Mutating a minibinder against a Burkholderiales DUF1566 domain-containing protein

Target sequence: MTTITLESIKTEHNRLAEVIAAFEVQIKEKRLFSLPEAEIDLNDGEHYAGIIIGKDGASSHHLILLSGEAEEITWANAVEWAVKAGGELPTRREQALLYANLKEQFKPNWYWSCEQHAAHSDYAWCQYFDNGYQINSYKSAALRARAVRRLIIL

Starting binder sequence: MSKWEKFLEKNLDKLPFNIDELSEEQGEAILDVIAELKDVSYPEAMEEFEELIEDVDLSERQAFLAENLLDFLFAMKASGDFDWEEFLN

Co-folded model of the target and the binder:
Amino acid sequence: MTTITLESIKTEHNRLAEVIAAFEVQIKEKRLFSLPEAEIDLNDGEHYAGIIIGKDGASSHHLILLSGEAEEITWANAVEWAVKAGGELPTRREQALLYANLKEQFKPNWYWSCEQHAAHSDYAWCQYFDNGYQINSYKSAALRARAVRRLIIL
Amino acid sequence: MSKWEKFLEKNLDKLPFNIDELSEEQGEAILDVIAELKDVSYPEAMEEFEELIEDVDLSERQAFLAENLLDFLFAMKASGDFDWEEFLN
Repeated sequence: MTTITLESIKTEHNRLAEVIAAFEVQIKEKRLFSLPEAEIDLNDGEHYAGIIIGKDGASSHHLILLSGEAEEITWANAVEWAVKAGGELPTRREQALLYANLKEQFKPNWYWSCEQHAAHSDYAWCQYFDNGYQINSYKSAALRARAVRRLIIL
Repeated sequence: MSKWEKFLEKNLDKLPFNIDELSEEQGEAILDVIAELKDVSYPEAMEEFEELIEDVDLSERQAFLAENLLDFLFAMKASGDFDWEEFLN
């Protein structure tokens, strides 16, 4: 039977304190990126495009390409069309992700984004889905459009 | 007929933007600069274009339109759907 002494208790306490301190240093030196596991219901004709990482405190989100396409539509009408389709026009970052992961779901043509030019508001951004280039087009031009929906990652 | 007018006759209906705010002299100068950059990578061409086009008297709006034309032509060349020289000549 081992006799418990104050000195033996202090030794164990110090040893645990050293282990805790070492563990805290180890955690502080790690660079972790973590994503919650998710299951996403996709409707018929929808495609999962990936994750958009939020910036400057914005939430990250899953991006989903909706079914359907507008073939010759002005920017203003495309904005309304996308809402009626149950989503929105993609951002430029979202179009880049769509190009990277779902290029085959698009024609090799210009598709509207939701973004207007900051200084020339009669122009809006669009992307050529054959090669992923993004330019500004006059809003009254008739381009293609597809809609996306977003699921926030908390 | 000027180089600019020939370019417009061939290509205006293909452009997804309005460039009629450029004069004939401005348009020719812009096409000459773009032609010099046809074999340069897109990031380098954008940087060089800004320097080369400084000698053309363009408003801020006109400079924006000139950059749109550069961007469009590089996008079309990258697709392989356009003959760069046919599109510029």

The site on this DUF1566 domain-containing protein consists of strands bearing Trp110, Tyr123, Tyr128, Tyr133 and Ile135, and loops bearing polar residues such as His120, Asp122, Asp130 and Asn131. The 89-residue binder meets it mainly through helix 4 and a loop at positions 16 to 18. Below, residues numbered 110 or higher belong to the target and all others to the binder.

All structures and binding outcomes here are computed predictions, not measurements. Each variant is made from, and compared with, the best design so far, called the incumbent.

Q: What does A75P + D81E do to predicted binding?

A: It weakens it greatly, and the incumbent stays. Ala75 rests against Trp110 and Tyr133, with a backbone hydrogen bond to Asn131, while Asp81 hydrogen-bonds to Tyr128. The variant cannot be placed reliably on the target. Proline plausibly distorts helix 4, though its effect is not isolated.

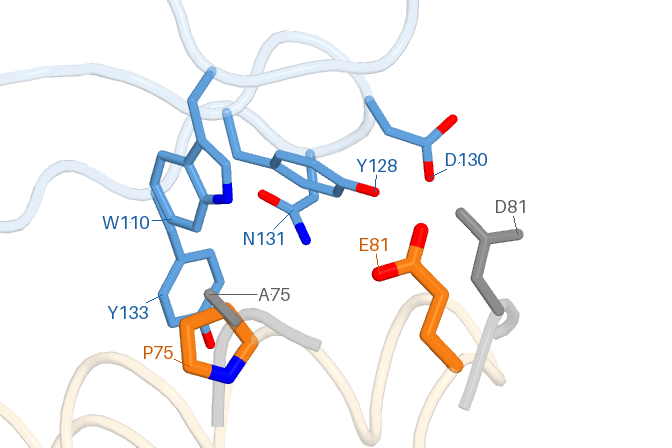
A75P + D81E laid onto the earlier pose near Trp110, Tyr128 and Tyr133, with old side chains gray, new ones orange and target residues blue. The close-ups each come from a single predicted structure, whose polar contacts are dashed; a bond that most other predictions lack is treated as absent in the text.

Q: If you try R61K + S79Q, what outcome would you anticipate?

A: A steep decline in predicted binding, so neither is kept. Arg61 forms a salt bridge with Asp122 and a hydrogen bond with His120, and Ser79 sits against Asp130. No dependable binding arrangement emerges, leaving no new contacts to show which mutation is responsible.

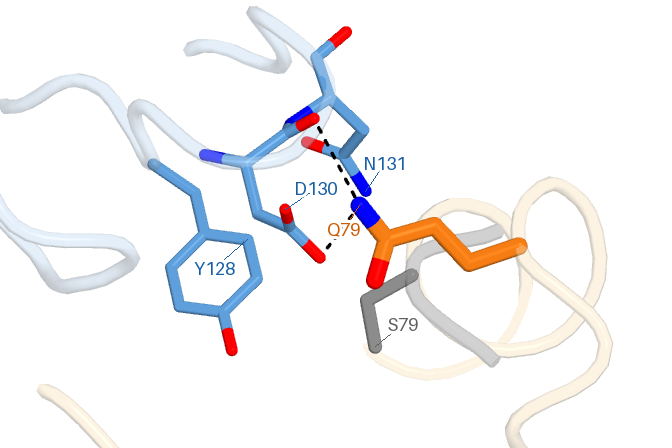
S79Q beside the target's Tyr128, Asp130 and Asn131.

Q: Does the binder bind the target better with A63V + L65M + L69I?

A: No, it is predicted to bind far worse, and the variant is dropped. Met65 loses leucine's contact with Tyr123, while positions 63 and 69 make no consistent target contact before or after. Phe17 shifts from Tyr123 to Ile135, Phe72 leaves Ile135, and Arg61 loses its hydrogen bond. Perhaps the β-branched valine and isoleucine unsettle helix 4.

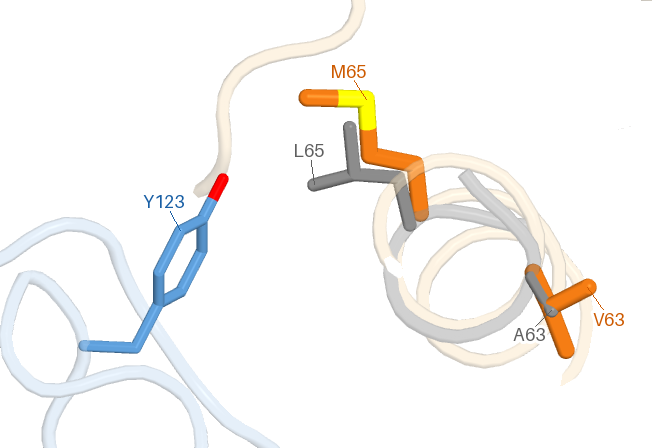
L65M and A63V with the target's Tyr123.

Q: Does P16I + F72W reduce the binder's affinity for the target?

A: No, it raises predicted affinity, and this variant becomes the incumbent. Ile16 keeps proline's backbone hydrogen bonds to Ser137 and Tyr138 and adds packing against Trp110, Ile135 and Ser137. Trp72 retains phenylalanine's contact with Ile135 but not Trp110, and Phe74 now reaches Tyr133. Fuller coverage of hydrophobic surface may explain the pair's gain.

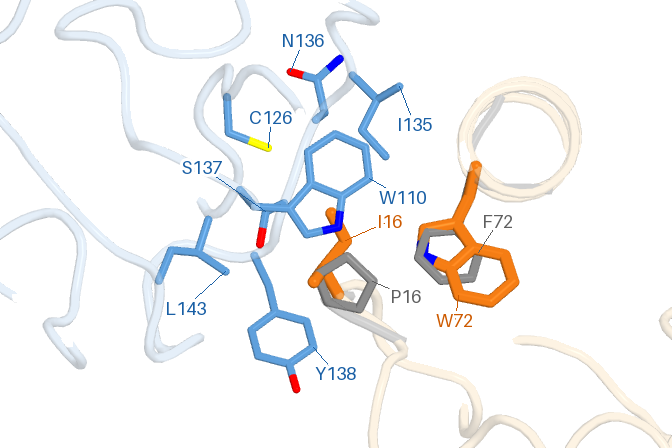
P16I + F72W among the target's Trp110, Ile135, Ser137 and Tyr138.

Q: What does F17V + S79A do to binding?

A: It strengthens predicted binding, and both are carried forward. Ala79 gives up the hydrogen bonds that Ser79 makes to Asp130 and Asn131 in the incumbent, nestling against Tyr128 and Asp130. Val17 only grazes Tyr123, where phenylalanine packs, and Ile16 loses its backbone bond to Tyr138. Since the loop loses contacts, alanine's fit seems the likelier benefit, but neither mutation is tested alone.

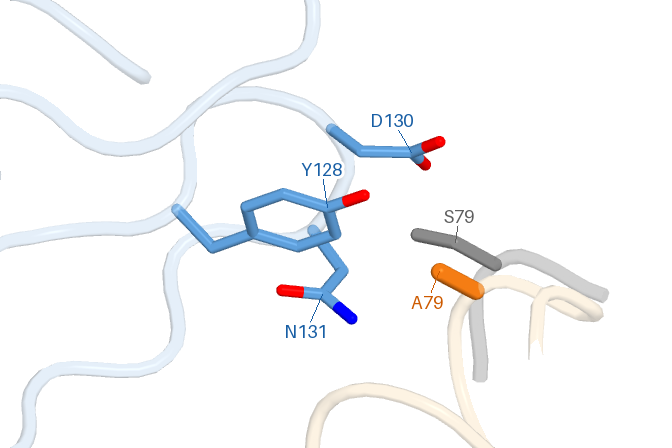
S79A next to the target's Tyr128, Asp130 and Asn131.

Q: What outcome would you anticipate from Y42V + A78Y?

A: A large decline in modelled binding, so the incumbent stands. Tyr42, on helix 3, lies against Tyr133, which the shorter valine scarcely reaches. Tyr78 keeps alanine's contact with Tyr133 and adds Asn131, and Asp71 and Phe74 also engage Tyr133. These additions apparently fail to offset a missing ring at 42, crowding at 78, or both.

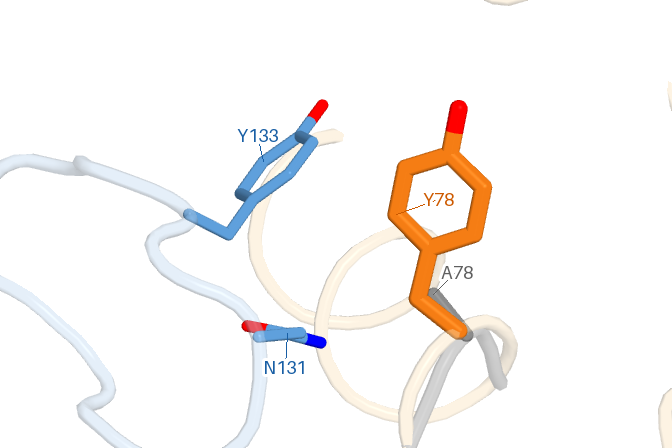
A78Y with the target's Asn131 and Tyr133.

Q: Does the binder bind better with V17F + N18D + D71T?

A: Yes, predicted binding improves, making this the incumbent. The restored Phe17 presses against Tyr123 and Ile135. Asp18 keeps asparagine's backbone hydrogen bond to Tyr123 and adds another bond to it, despite leaving Tyr138 and sitting near the negative Asp122. Thr71 touches Tyr133 as well as aspartate's partner, Ile135, and Ile16 regains its bond to Tyr138. A better anchored loop and less charge beside Ile135 could both contribute.

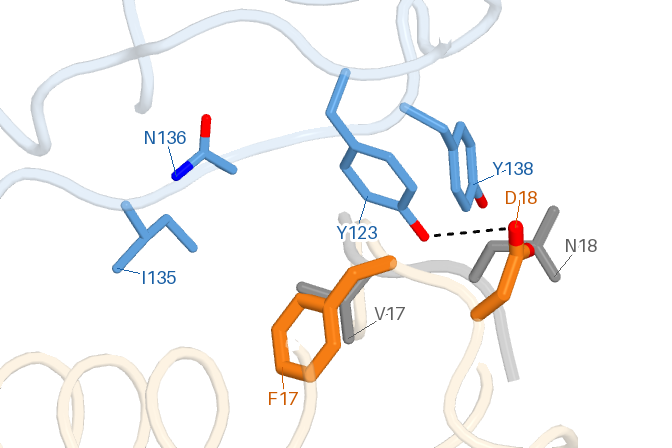
V17F and N18D near the target's Tyr123, Ile135 and Tyr138.

Q: Does Y42F + R61K + A75L reduce affinity?

A: No, predicted affinity stays about the same, and the incumbent is retained. Phe42 still meets Tyr133, and Lys61 keeps the Asp122 salt bridge without the His120 hydrogen bond. Leu75 reaches beyond alanine to Trp110 and Tyr128, but Ile16 and Phe17 lose Ile135, so gains and losses may cancel. Lysine's tolerance here casts suspicion on S79Q in the earlier pair.

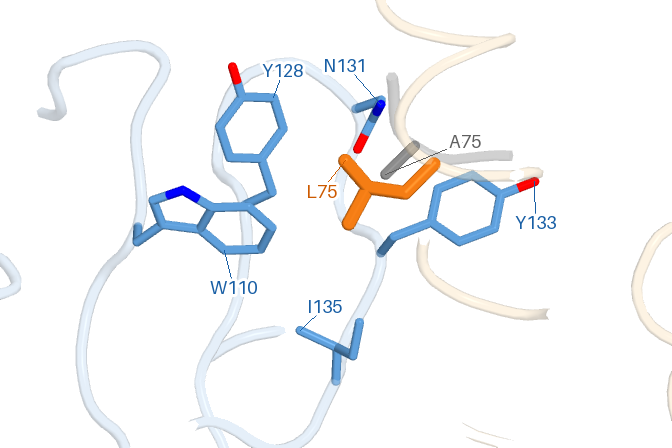
A75L among the target's Trp110, Tyr128 and Tyr133.

Q: What does D18P + A79S do to binding?

A: It weakens predicted binding and is set aside. Pro18 touches Tyr138 but, having neither a backbone NH nor a polar side chain, loses aspartate's hydrogen bonds to Tyr123. Ser79 only brushes Asp130, where alanine packs. Either loss could matter.

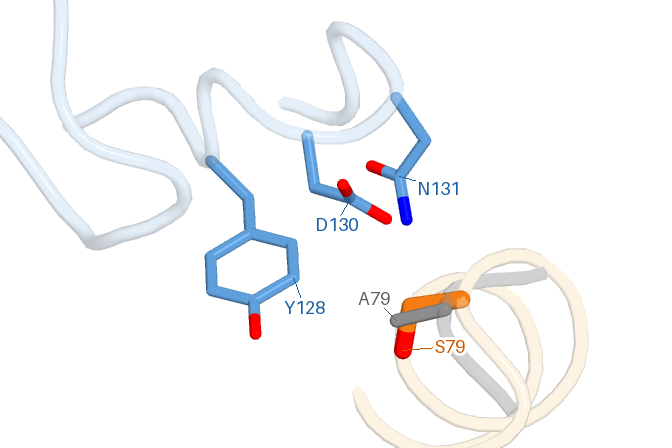
A79S beside the target's Tyr128, Asp130 and Asn131.

Q: If you try D18L + N68D + A79I, what would you expect?

A: A sharp decline in computed binding, so none is kept. In the incumbent, Asp18 bonds to Tyr123, Asn68 bonds to the backbone of Asn136, and Ala79 touches Asp130. The variant has no trustworthy pose, so lost hydrogen bonds and excess bulk at 79 are only possible explanations.

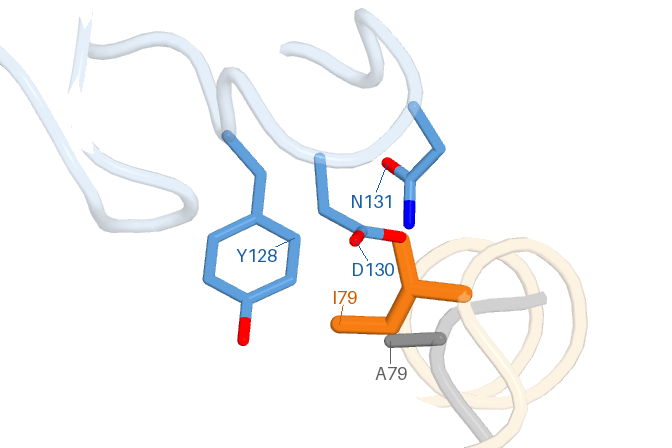
A79I laid onto the earlier pose near the target's Tyr128, Asp130 and Asn131.

Q: Is binding better with F64M + M76G + A78S?

A: No, it is predicted to be far worse, and the incumbent holds. Met64 keeps phenylalanine's partners, His117, His120, Tyr123 and Asn136, and Ser78 still touches Asn131. Gly76, however, loses methionine's packing against Trp110 and Tyr128. Uncovering those rings and loosening the helix with glycine are plausible costs, though the other mutations may share the blame.

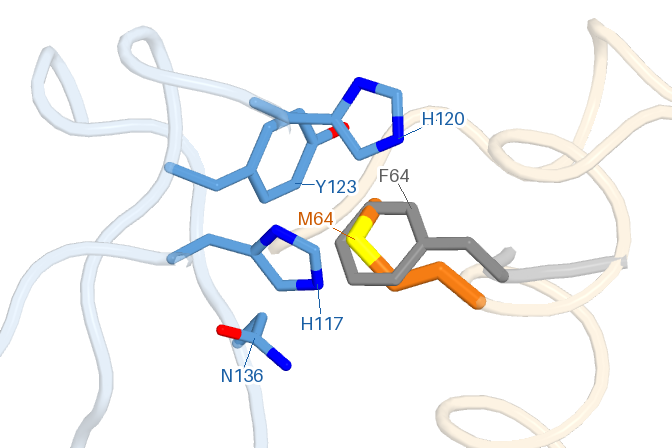
F64M with the target's His117, His120, Tyr123 and Asn136.

Q: Does R61E + A78I reduce affinity for the target?

A: Yes, predicted affinity falls, and the pair is discarded. Glu61 still touches His120 but loses arginine's hydrogen bond to it and the salt bridge to Asp122. Ile78 adds Tyr133 to alanine's Asn131 contact, while Thr71 loses Tyr133. Reversing the charge near an acidic target residue probably contributes.

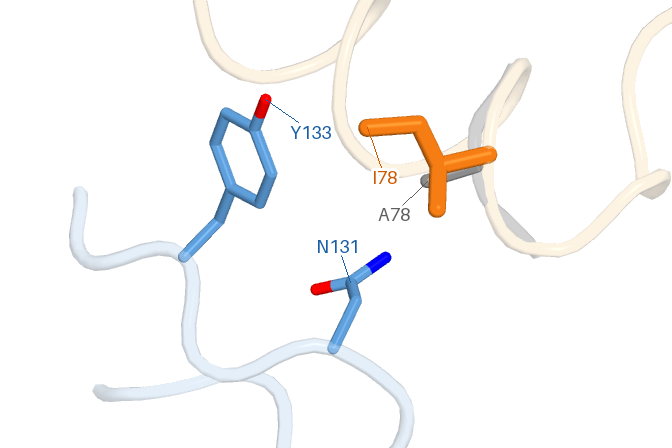
A78I next to the target's Asn131 and Tyr133.

Q: What does L65A + M76A do to binding?

A: It weakens modelled binding, leaving the incumbent in place. Leu65 has only a marginal contact with Tyr123 to lose, whereas Ala76 forfeits methionine's contacts with Trp110 and Tyr128. Glu60 and Arg61 also lose their hydrogen bonds to His120. Alanine suits helices, so this second truncation at 76 suggests that side-chain reach matters there.

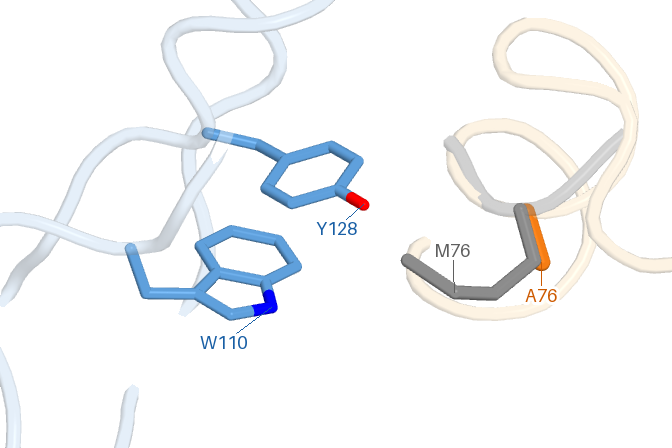
M76A with the target's Trp110 and Tyr128.

Q: What outcome would you anticipate from F17Y + F64Y?

A: A large drop in predicted binding, so neither is adopted. Tyr64 keeps phenylalanine's contacts and adds a hydrogen bond to Asn136, but Glu60 and Arg61 lose theirs to His120. Tyr17 holds Tyr123, while both it and Ile16 lose Ile135. The added hydroxyls may displace their neighbors.

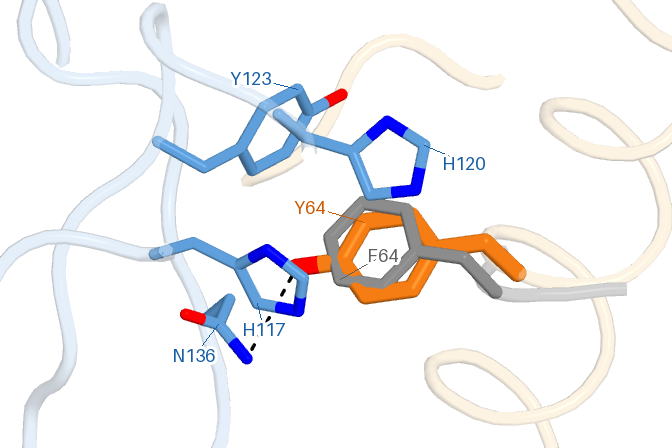
F64Y among the target's His117, His120, Tyr123 and Asn136.

Q: Does the binder bind better with F17Y + A78L?

A: No, the prediction is far worse, and the incumbent remains. Positions 16 and 17 again lose Ile135. Leu78 keeps Asn131 and gains Tyr133 as Thr71 loses it. The repeat suggests that a hydroxyl at 17 is unwelcome, although every enlargement of Ala78 also accompanies a decline.

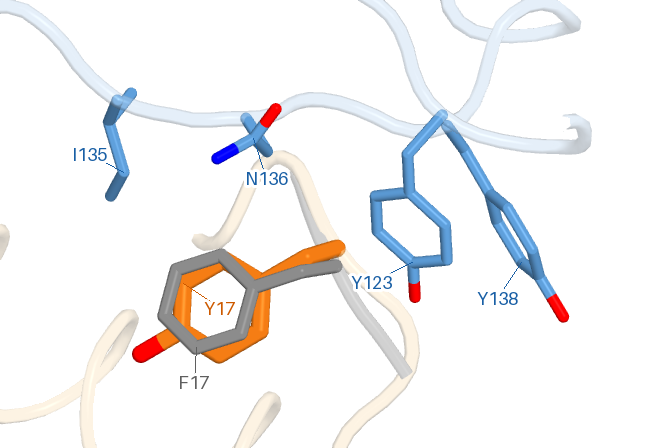
F17Y near the target's Tyr123, Ile135, Asn136 and Tyr138.

Q: Does A75L + D81E reduce the binder's affinity?

A: No, predicted affinity is essentially unchanged, and the incumbent stays. Leu75 again adds Trp110 and Tyr128, and Glu81 hydrogen-bonds to Tyr128, which Asp81 hardly reaches in the incumbent. Ile16 and Phe17 lose Ile135 and Thr71 loses Tyr133, perhaps offsetting those gains. The result points to proline as the likelier problem in A75P + D81E.

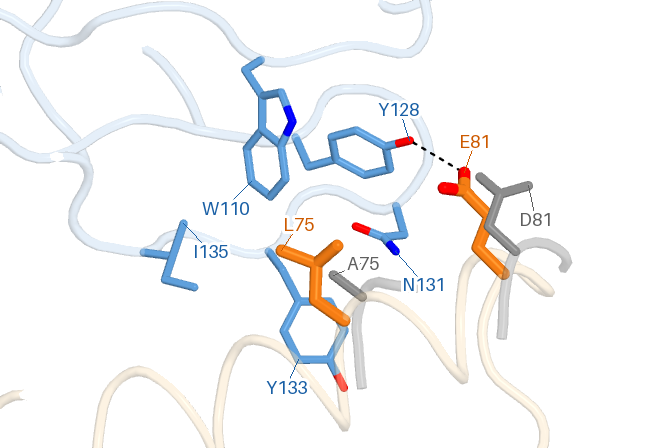
A75L + D81E with the target's Trp110, Tyr128, Asn131 and Tyr133.

The best design is the incumbent established by V17F + N18D + D71T. It differs from the start by P16I + N18D + D71T + F72W + S79A and is predicted to bind far better, with a confidently modelled interface.

Final sequence: MSKWEKFLEKNLDKLIFDIDELSEEQGEAILDVIAELKDVSYPEAMEEFEELIEDVDLSERQAFLAENLLTWLFAMKAAGDFDWEEFLN

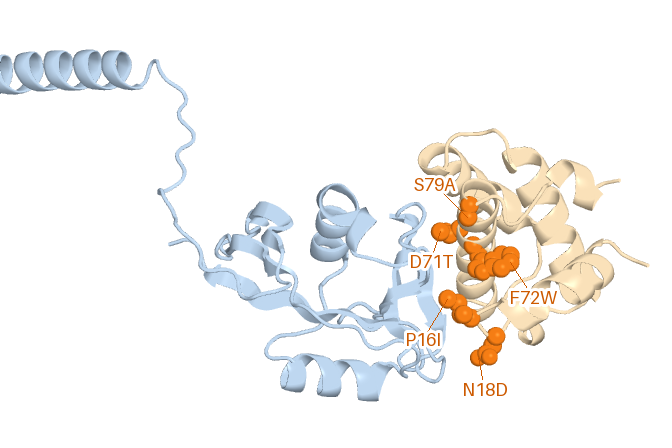
The whole final complex, with the target pale blue, the binder pale orange and side chains that differ from the start as orange spheres.

Because the mutations come in groups, preferences at single positions remain inferences. In the binder's loop, the predictions favor hydrophobic Ile16 against Trp110 and Ile135, with its backbone bonded to Ser137 and Tyr138. They favor a nonpolar residue at 17, phenylalanine in the best design, and a hydrogen-bonding partner for Tyr123 at 18.

Along helix 4, they favor a positive charge at 61 for Asp122, phenylalanine at 64 by His120 and Tyr123, asparagine at 68 for Asn136, threonine at 71 by Tyr133 and Ile135, and a long hydrophobic residue at 76 for Trp110 and Tyr128. Alanine suits 78 and 79, position 75 accepts alanine or leucine, and an aromatic ring at 42 supports Tyr133 from helix 3.

The predictions disfavor proline or glycine within helix 4, a negative charge at 61, tyrosine at 17, shortening 42 or 76, and bulk at 78 or 79, even when the variant gains new contacts.